A glutamate on one of the target's helices marks this site, set among hydrophobic side chains and met by arginines from the binder. The target is a bacterial protein of the aspartate/glutamate racemase family, and the binder is a 67-residue minibinder with four strands and a helix. Nothing here has been measured: the structures and the effects on binding all come from prediction.

Target sequence: MLEDCRQIAGKTGMIVVGPCQASIETALRLGNTYSVIIGQWQWKDQMIETIRKYGYDHQLASFRSIGMSVPEMVANPAEAEARILAESQAAVDDDKAEVIVLGCTLEIGFYRTVQASIGVPVVDPSIAALKSAEAAGDIRVRTGWGTSTRWGMEAPSDADMARFQILQTPYQFGGQIEVP

Starting binder sequence: DPPTFLVRRRESGTRTLVVRVGDVTLFAVLDEKGEIVALAFSFSGPRDPRPSARRALEAVLRYVRRQ

Predicted structure:
Amino acid sequence: MLEDCRQIAGKTGMIVVGPCQASIETALRLGNTYSVIIGQWQWKDQMIETIRKYGYDHQLASFRSIGMSVPEMVANPAEAEARILAESQAAVDDDKAEVIVLGCTLEIGFYRTVQASIGVPVVDPSIAALKSAEAAGDIRVRTGWGTSTRWGMEAPSDADMARFQILQTPYQFGGQIEVP
Amino acid sequence: DPPTFLVRRRESGTRTLVVRVGDVTLFAVLDEKGEIVALAFSFSGPRDPRPSARRALEAVLRYVRRQ
């Protein structure tokens, strides 16, 4: 999915930021080491591949799992939040993490609760993704720094784009709210 | 079943569309002309995000065309 978006970006010049990349790059502006708090160990495999691709593995202190699937976290959010807090504290105390990266956003603003309790920055992946995209977009509109169009970034043909069928599917919106 | 979204208007003149489908949230930054200049997304857990992410992207592209 992310790579598909980047191939389409070659035609439009739009910048595509992955959530793992966004979160860890944000964390590395805030400290020298970071730990990632995940729901289940299966999440680690995809994240570690991204971390290694960008060379951020040297500053990774640990992964810590709370042992809950997303459905379990939704069904029992108080337990999920308690385990996230506990594992975040342990990452600081035992793994020497200077920054915590949450592996998902269970509740907007929960990072503040953890941050206040453990005394280090806690990066929420949704905020990191949002602000990374906004920063990249702002920079693009002011400088023209879009994605490269050369070599591995060259756009697919128009025939290949049509095969993806991304632009042909009808759609309805569920709702729209403007925020000041 | 249809995705919901919100629009963040920003002092830079850009807009950010926030579109949520299932466990996937897509952030699309539009310039003043309504063209997408940046994308990011977030998702939770090991569930394959691709169907929901595709639906979120399609919703953004339809919004862009309606402008």
């Amino acid at each position: 999915m992310l790579e598909d978006c980047r191939q389409i970006a070659g035609k439009t010049g739009m910048i595509v930021v992955g959530p793992c990349q966004a979160s860890i790059e944000t964390a590395l502006r805030l400290g020298n080491t970071y730990s990632v708090i995940i729901g289940q160990w299966q999440w680690k495999d995809q994240m570690i591949e991204t971390i290694r691709k960008y060379g951020y593995d040297h500053q990774l202190a640990s992964f810590r799992s709370i042992g809950m699937s997303v459905p379990e976290m939704v069904a029992n959010p108080a337990e999920a939040e308690a385990r996230i807090l506990a594992e975040s504290q342990a990452a600081v105390d035992d793994d020497k993490a200077e920054v915590i990266v949450l592996g998902c956003t269970l509740e907007i603003g929960f990072y503040r609760t953890v941050q206040a309790s453990i005394g280090v920055p806690v990066v929420d992946p949704s905020i990191a993704a949002l602000k990374s995209a906004e920063a990249a977009g702002d920079i693009r509109v002011r400088t023209g720094w879009g994605t490269s169009t050369r070599w591995g970034m060259e756009a697919p043909s128009d025939a290949d784009m049509a095969r993806f069928q991304i632009l042909q599917t009808p759609y309805q919106f569920g709702g729209q709210i403007e925020v000041p | 079943d249809p995705p919901t979204f919100l629009v963040r208007r920003r002092e830079s003149g850009t807009r950010t569309l926030v579109v949520r489908v299932g466990d996937v949230t897509l952030f699309a930054v539009l310039d003043e002309k309504g063209e997408i200049v940046a994308l990011a997304f977030s998702f939770s857990g090991p569930r394959d995000p691709r169907p929901s992410a595709r639906r979120a992207l399609e919703a953004v592209l339809r919004y862009v065309r309606r402008q």

That glutamate is E134. It forms salt bridges with the binder's R8 and R10, and the binder's sheet covers the surrounding helix face. The binder's fourth strand pairs through its backbone with target I15 and V17, while its first strand and its helix meet the target's C-terminal tail. Every substitution is in the binder, and each mutant is built on the running best and compared with it.

R62E leaves predicted binding about the same. The arginine in the binder's helix lies against P170, Y171 and F173 of the target's tail, whereas the glutamate finds no lasting partner. Those contacts seem dispensable, and the starting design remains the running best.

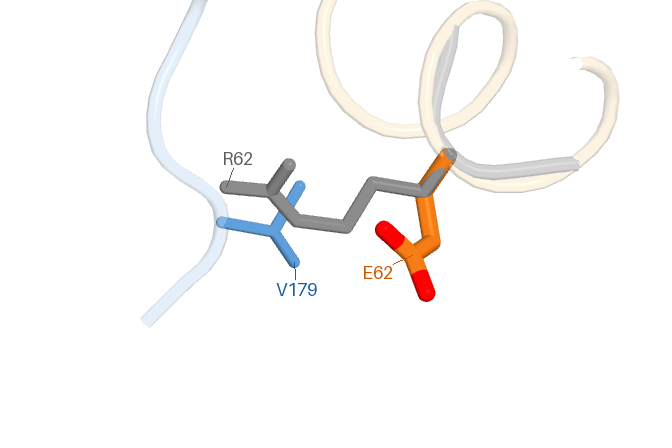
R62E near target V179, with the old binder laid onto the new pose; the old side chain is gray, the new one orange and target residues blue. These views use one predicted model apiece and draw its polar contacts as dashes; a bond that most other predictions lack is treated as absent in the text.

With P2A, R10Y, F27D and F41L together, predicted binding is far weaker, and the mutant cannot be placed reliably on the target. Tyrosine cannot reproduce the salt bridges from R10 to target E134 and D138. Aspartate puts a charge where F27 covers target S126, A129 and L130, and leucine offers target L2 and P19 less surface than F41. P2 only grazes the tail, but the blame cannot be divided, and all four are dropped.

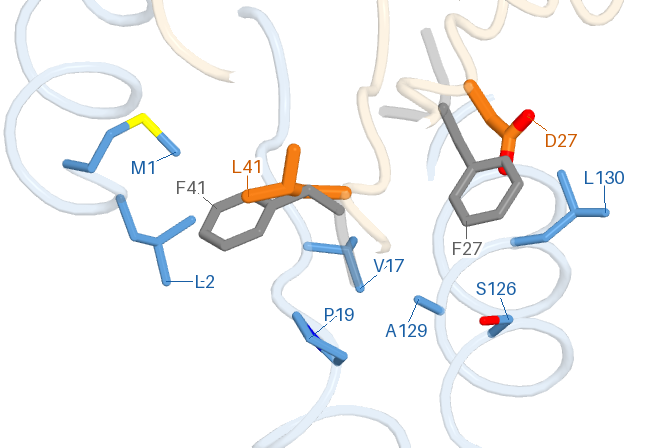
F41L and F27D with target M1, L2, V17, P19, S126, A129 and L130.

E58D makes no appreciable difference to predicted binding. The glutamate in the binder's helix rests on target T169, which the shorter aspartate scarcely reaches. That contact appears to matter little, and E58 stays.

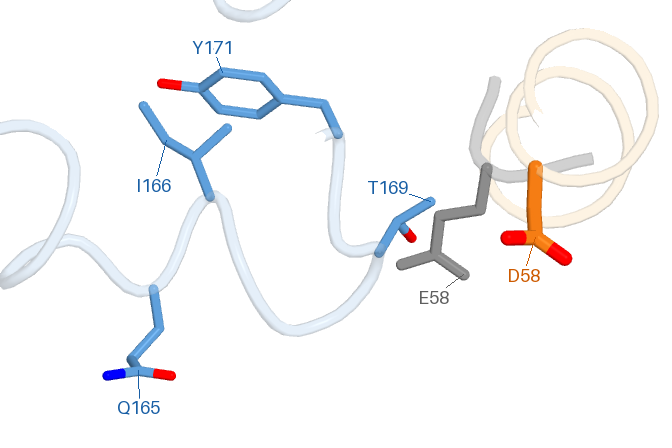
E58D with target Q165, I166, T169 and Y171.

L6Y is expected neither to help nor to hurt. Tyrosine on the binder's first strand leans on target I177 just as leucine does. Elsewhere, binder A38 picks up target A136 and binder F41 picks up target M1, to no net benefit, so the leucine is retained.

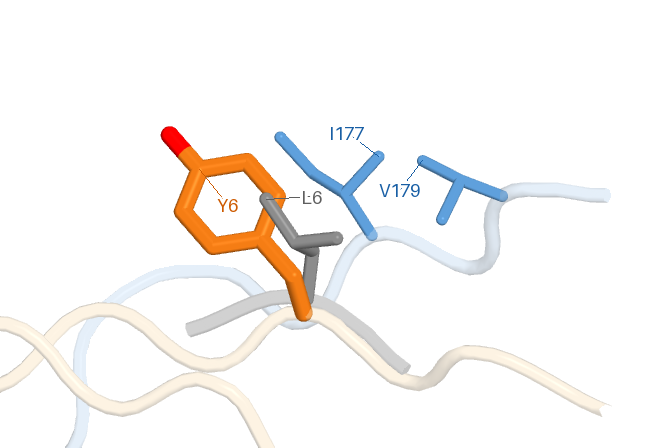
L6Y with target I177 and V179.

The mutant carrying V29A, V37M, A38G and L39M is expected to hurt badly, and no dependable complex emerges. Binder V29 and A38 normally sit on target A133, while V37 and L39 make the backbone hydrogen bonds to the target's strand. Trimming the first two removes hydrophobic surface, and glycine may also loosen the pairing strand. The methionines could add to the trouble, but no substitution is isolated and none is kept.

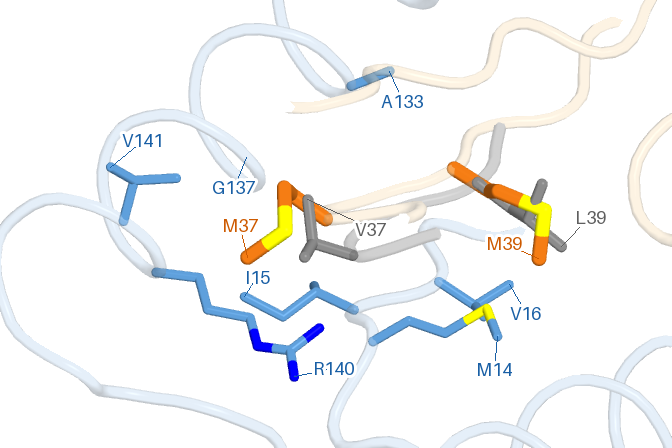
V37M and L39M with target M14, I15, V16, A133, G137, R140 and V141.

F41W gives stronger predicted binding. Phenylalanine on the binder's fourth strand touches target L2 and P19; tryptophan holds both and extends over V16, V17 and G18. The broader ring probably fills the space between the target's N-terminal helix and its strand more completely. Binder S44 loses touch with target C104, but this mutant becomes the running best.

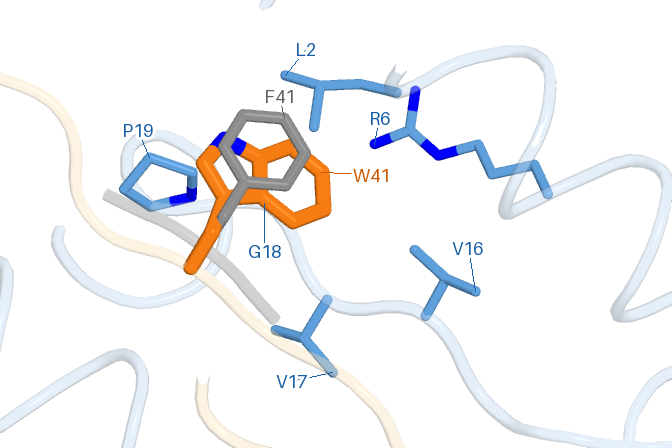
F41W with target L2, R6, V16, V17, G18 and P19.

Predicted binding holds level with L61F. Leucine in the binder's helix meets target L167, and phenylalanine reaches I8 and I166 as well, while binder E58 also comes against I166. More contact brings no evident gain here, and L61 remains.

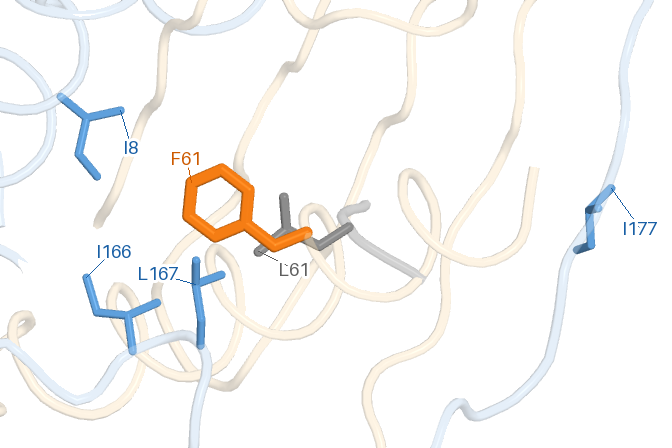
L61F with target I8, I166, L167 and I177.

P3V and L57F together are expected to help. By now binder position 3 has no steady hold on the target, with either proline or valine. In the binder's helix, L57 only brushes target M1 and C5, whereas phenylalanine settles against I166. Better hydrophobic filling is a plausible reason, though the two substitutions are not tested apart. Both are carried forward, despite lost contacts from binder S12, L39 and W41 to target D138, M14 and V17, respectively.

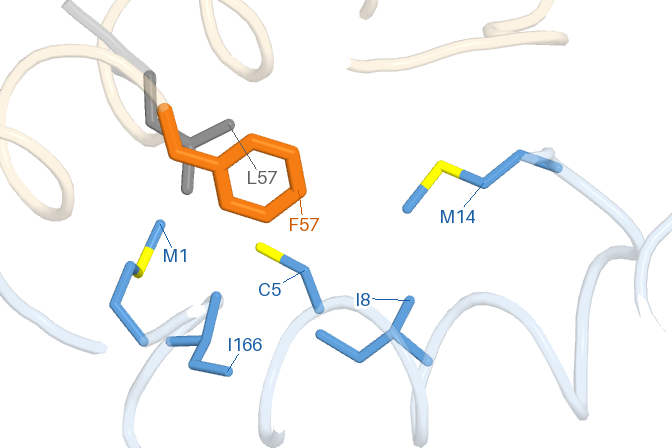
L57F with target M1, C5, I8, M14 and I166.

Predicted binding is weaker with F5P. Although binder F5 starts out against the target's tail, it has no persistent contact in the running best, and neither does proline. Binder S12 and T14 gain hydrogen bonds to target D138, while binder A38 and F43 lose target A136 and P19. Proline lacks a backbone NH and may distort the first strand, which would account for an effect at a distance. F5 stays.

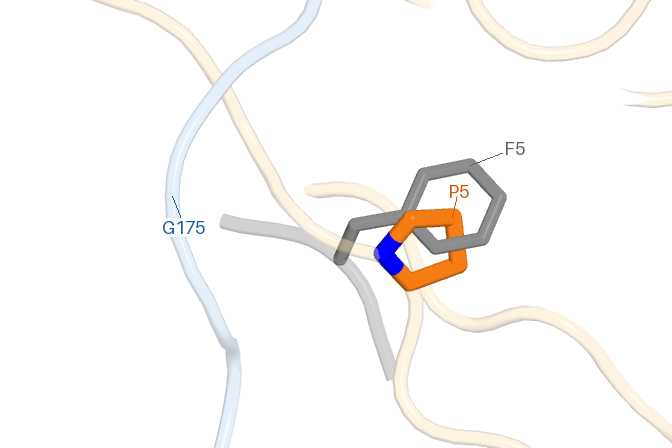
F5P near target G175, with the old binder laid onto the new pose.

Combining P2D, R8Y, V37E and L61F is expected to hurt severely, leaving no trustworthy binding mode. Tyrosine gives up the salt bridge from R8 to target E134. Glutamate brings a charge to where V37 fits against target G137, R140 and V141, and the nearby arginine may not repay the cost of burying it. P2 has no stable contact and L61F was neutral alone, so suspicion falls on positions 8 and 37. The set is discarded.

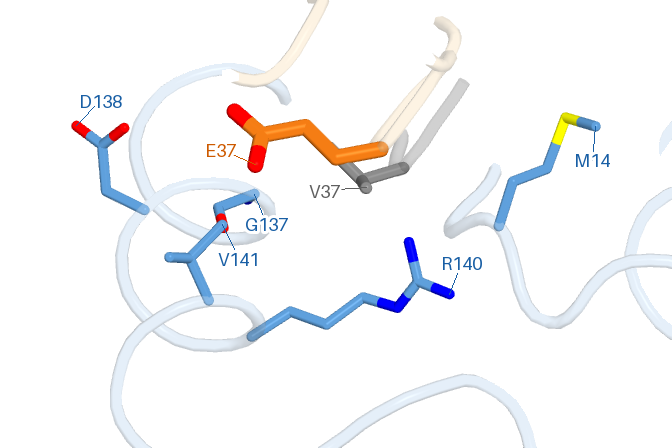
V37E with target M14, G137, D138, R140 and V141.

S12E with A38L makes predicted binding much weaker, with no convincing placement of the binder. Binder A38 sits close against target A133 and A136, where leucine probably has too little room. Glutamate in the loop at position 12 would also bring a negative charge near target D138. Either could be responsible, and neither is adopted.

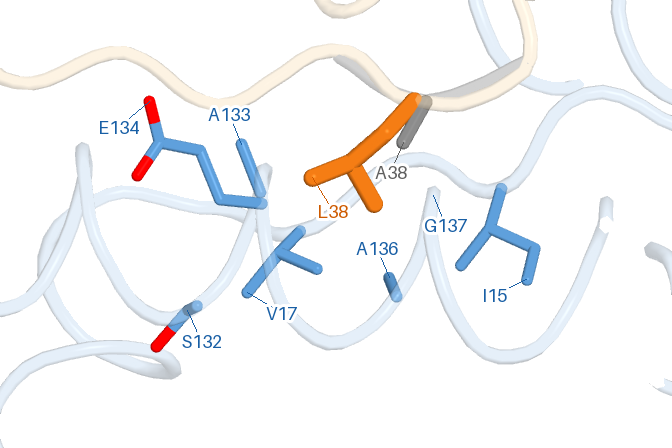
A38L with target I15, V17, S132, A133, E134, A136 and G137, the mutant laid onto the earlier design's pose.

S42V leaves predicted binding essentially unchanged. The fourth strand trades a hydrogen bond to target S126 for nonpolar contact with P19, P125 and S126. The binder shifts, gaining hydrogen bonds to target D138 and contact with M14, while its A38, F43 and P46 come away from target A136, P19 and W43. Gains and losses seem to cancel, and the running best stands.

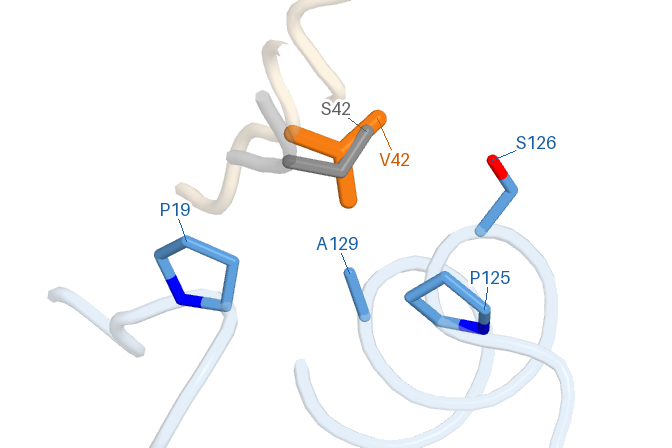
S42V with target P19, P125, S126 and A129.

For R8W with T16Y, predicted binding is far weaker, and the binder's position becomes uncertain. Both original side chains engage target E134, R8 by a salt bridge and T16 by a hydrogen bond. Two bulky rings probably crowd the carboxylate while depriving it of these partners, and removing the positive charge near target K131 evidently does not compensate. The pair is set aside.

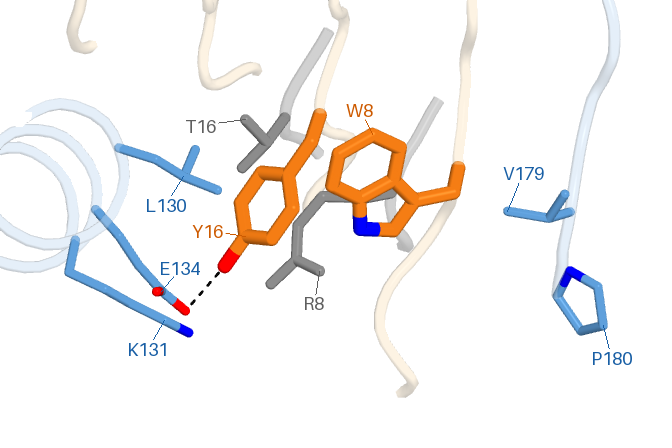
R8W and T16Y with target L130, K131, E134, V179 and P180.

Predicted binding is stronger with I36L, A40S, S42V and G45S. Binder S40 keeps the alanine's contacts with target V17 and A129, gives up A133, and adds a hydrogen bond to the V17 backbone. V42 rests on target P125 in place of the S126 hydrogen bond, L36 meets target M14 as isoleucine does, and position 45 stays marginal. Elsewhere the binder regains contacts with target D138, M14 and G18, and its F43 leaves P19. Since S42V was neutral alone, the serine's new bond is an appealing explanation, but it is not isolated. All four enter the running best.

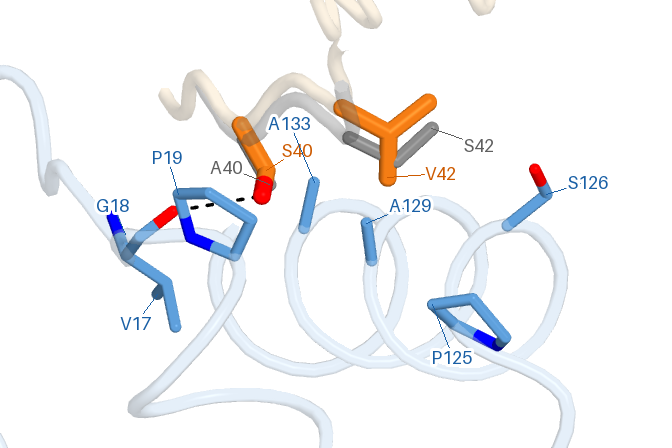
A40S and S42V with target V17, G18, P19, P125, S126, A129 and A133.

F5M has little effect on predicted binding. Neither side chain stays in contact with the target. That methionine is tolerated supports the idea that proline's problem at this position lies in the backbone. The phenylalanine is left in place.

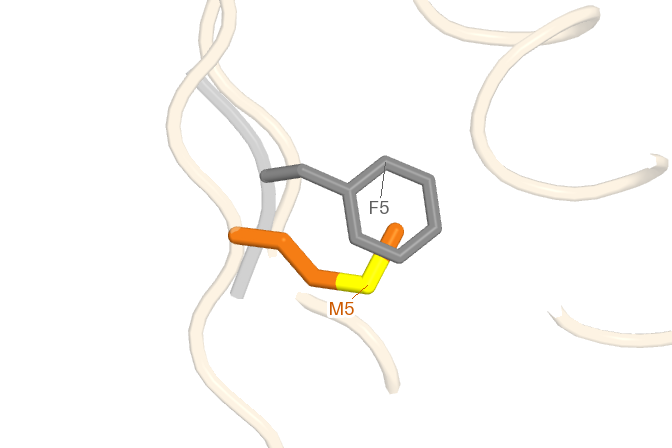
F5M, with no target residue close enough to be drawn.

Together, F27W, D31M, S44F and R50L are expected to hurt greatly. W27 adds target S126 to A129 and L130, M31 reaches target V141, and F44 lands on target G103 and P125, while position 50 remains peripheral. The binder shifts, gaining a salt bridge from its E35 to target R140, but its R10 approaches the like charge of target K131, and contacts with target G137, A136 and W43 disappear. The added bulk may pry it out of a closer fit, though the contacts identify no single culprit. None is retained.

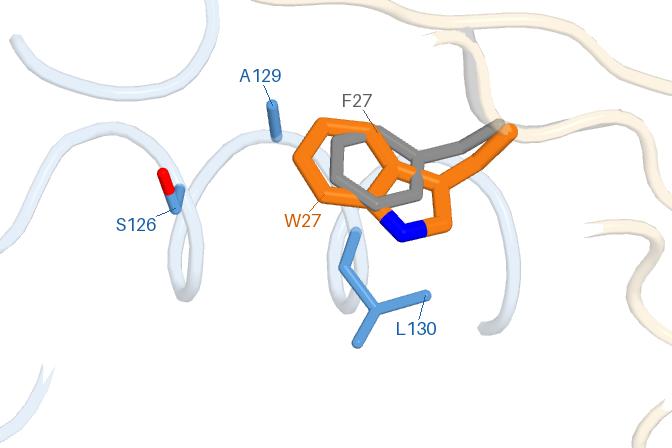
F27W with target S126, A129 and L130.

R10H, W41A, P46Y and R50F together make predicted binding weaker. Histidine keeps a hydrogen bond to target E134 but loses the salt bridges to E134 and D138. Alanine largely vacates the tryptophan's place among target M1, L2, V16, G18 and P19. Y46 moves from target W43 to V70 and P71, and F50 hardly reaches the target. The binder shifts, and its S12 lets go of target D138. Losing the tryptophan and arginine is the likeliest cause, and this mutant is not kept.

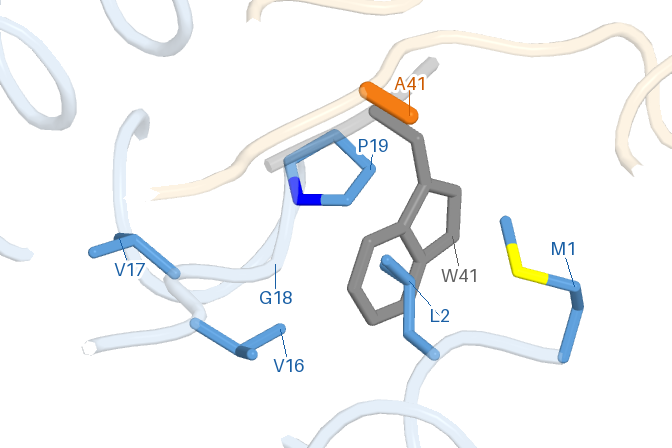
W41A with target M1, L2, V16, V17, G18 and P19.

The best design overall therefore carries P3V, I36L, A40S, F41W, S42V, G45S and L57F. Its predicted binding is much stronger than that of the starting design, and its interface is modelled with confidence.

Final binder sequence: DPVTFLVRRRESGTRTLVVRVGDVTLFAVLDEKGELVALSWVFSSPRDPRPSARRAFEAVLRYVRRQ

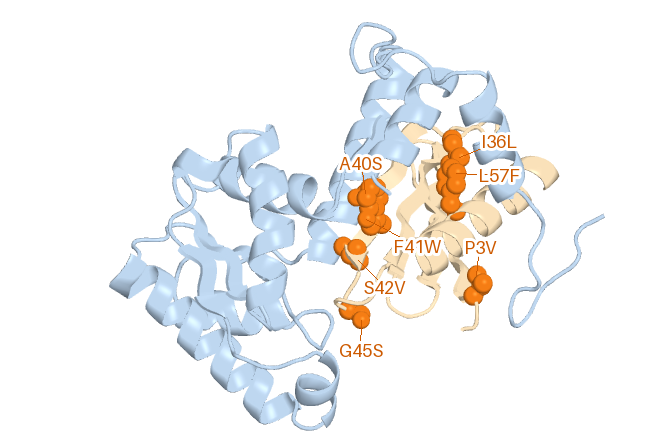
The final complex, with the target pale blue, the binder pale orange and the side chains that differ from the start as orange spheres.

For this target, the predictions favor a binder strand that pairs with target I15 and V17 through V37 and L39, with a large aromatic at position 41 covering target L2, V16, G18 and P19. Tryptophan there is the only gain traced to a single substitution. On weaker evidence from combined mutants, they favor alanine at 38 against target A133 and A136, serine at 40 to reach the V17 backbone, and phenylalanine at 57, which ends up against target I8. Binder F27 and V29 supply hydrophobic cover for the target's helix, while R8, R10, S12 and T16 provide positive charge and hydroxyls for its E134 and D138.

The predictions argue against proline at binder position 5 and, less directly, against acidic side chains at 27 or 37, glycine or leucine at 38, and bulky rings in place of the partners of target E134. Binder positions 6, 58, 61 and 62, which start out facing the target's tail, tolerate the single substitutions tried but gain nothing from them.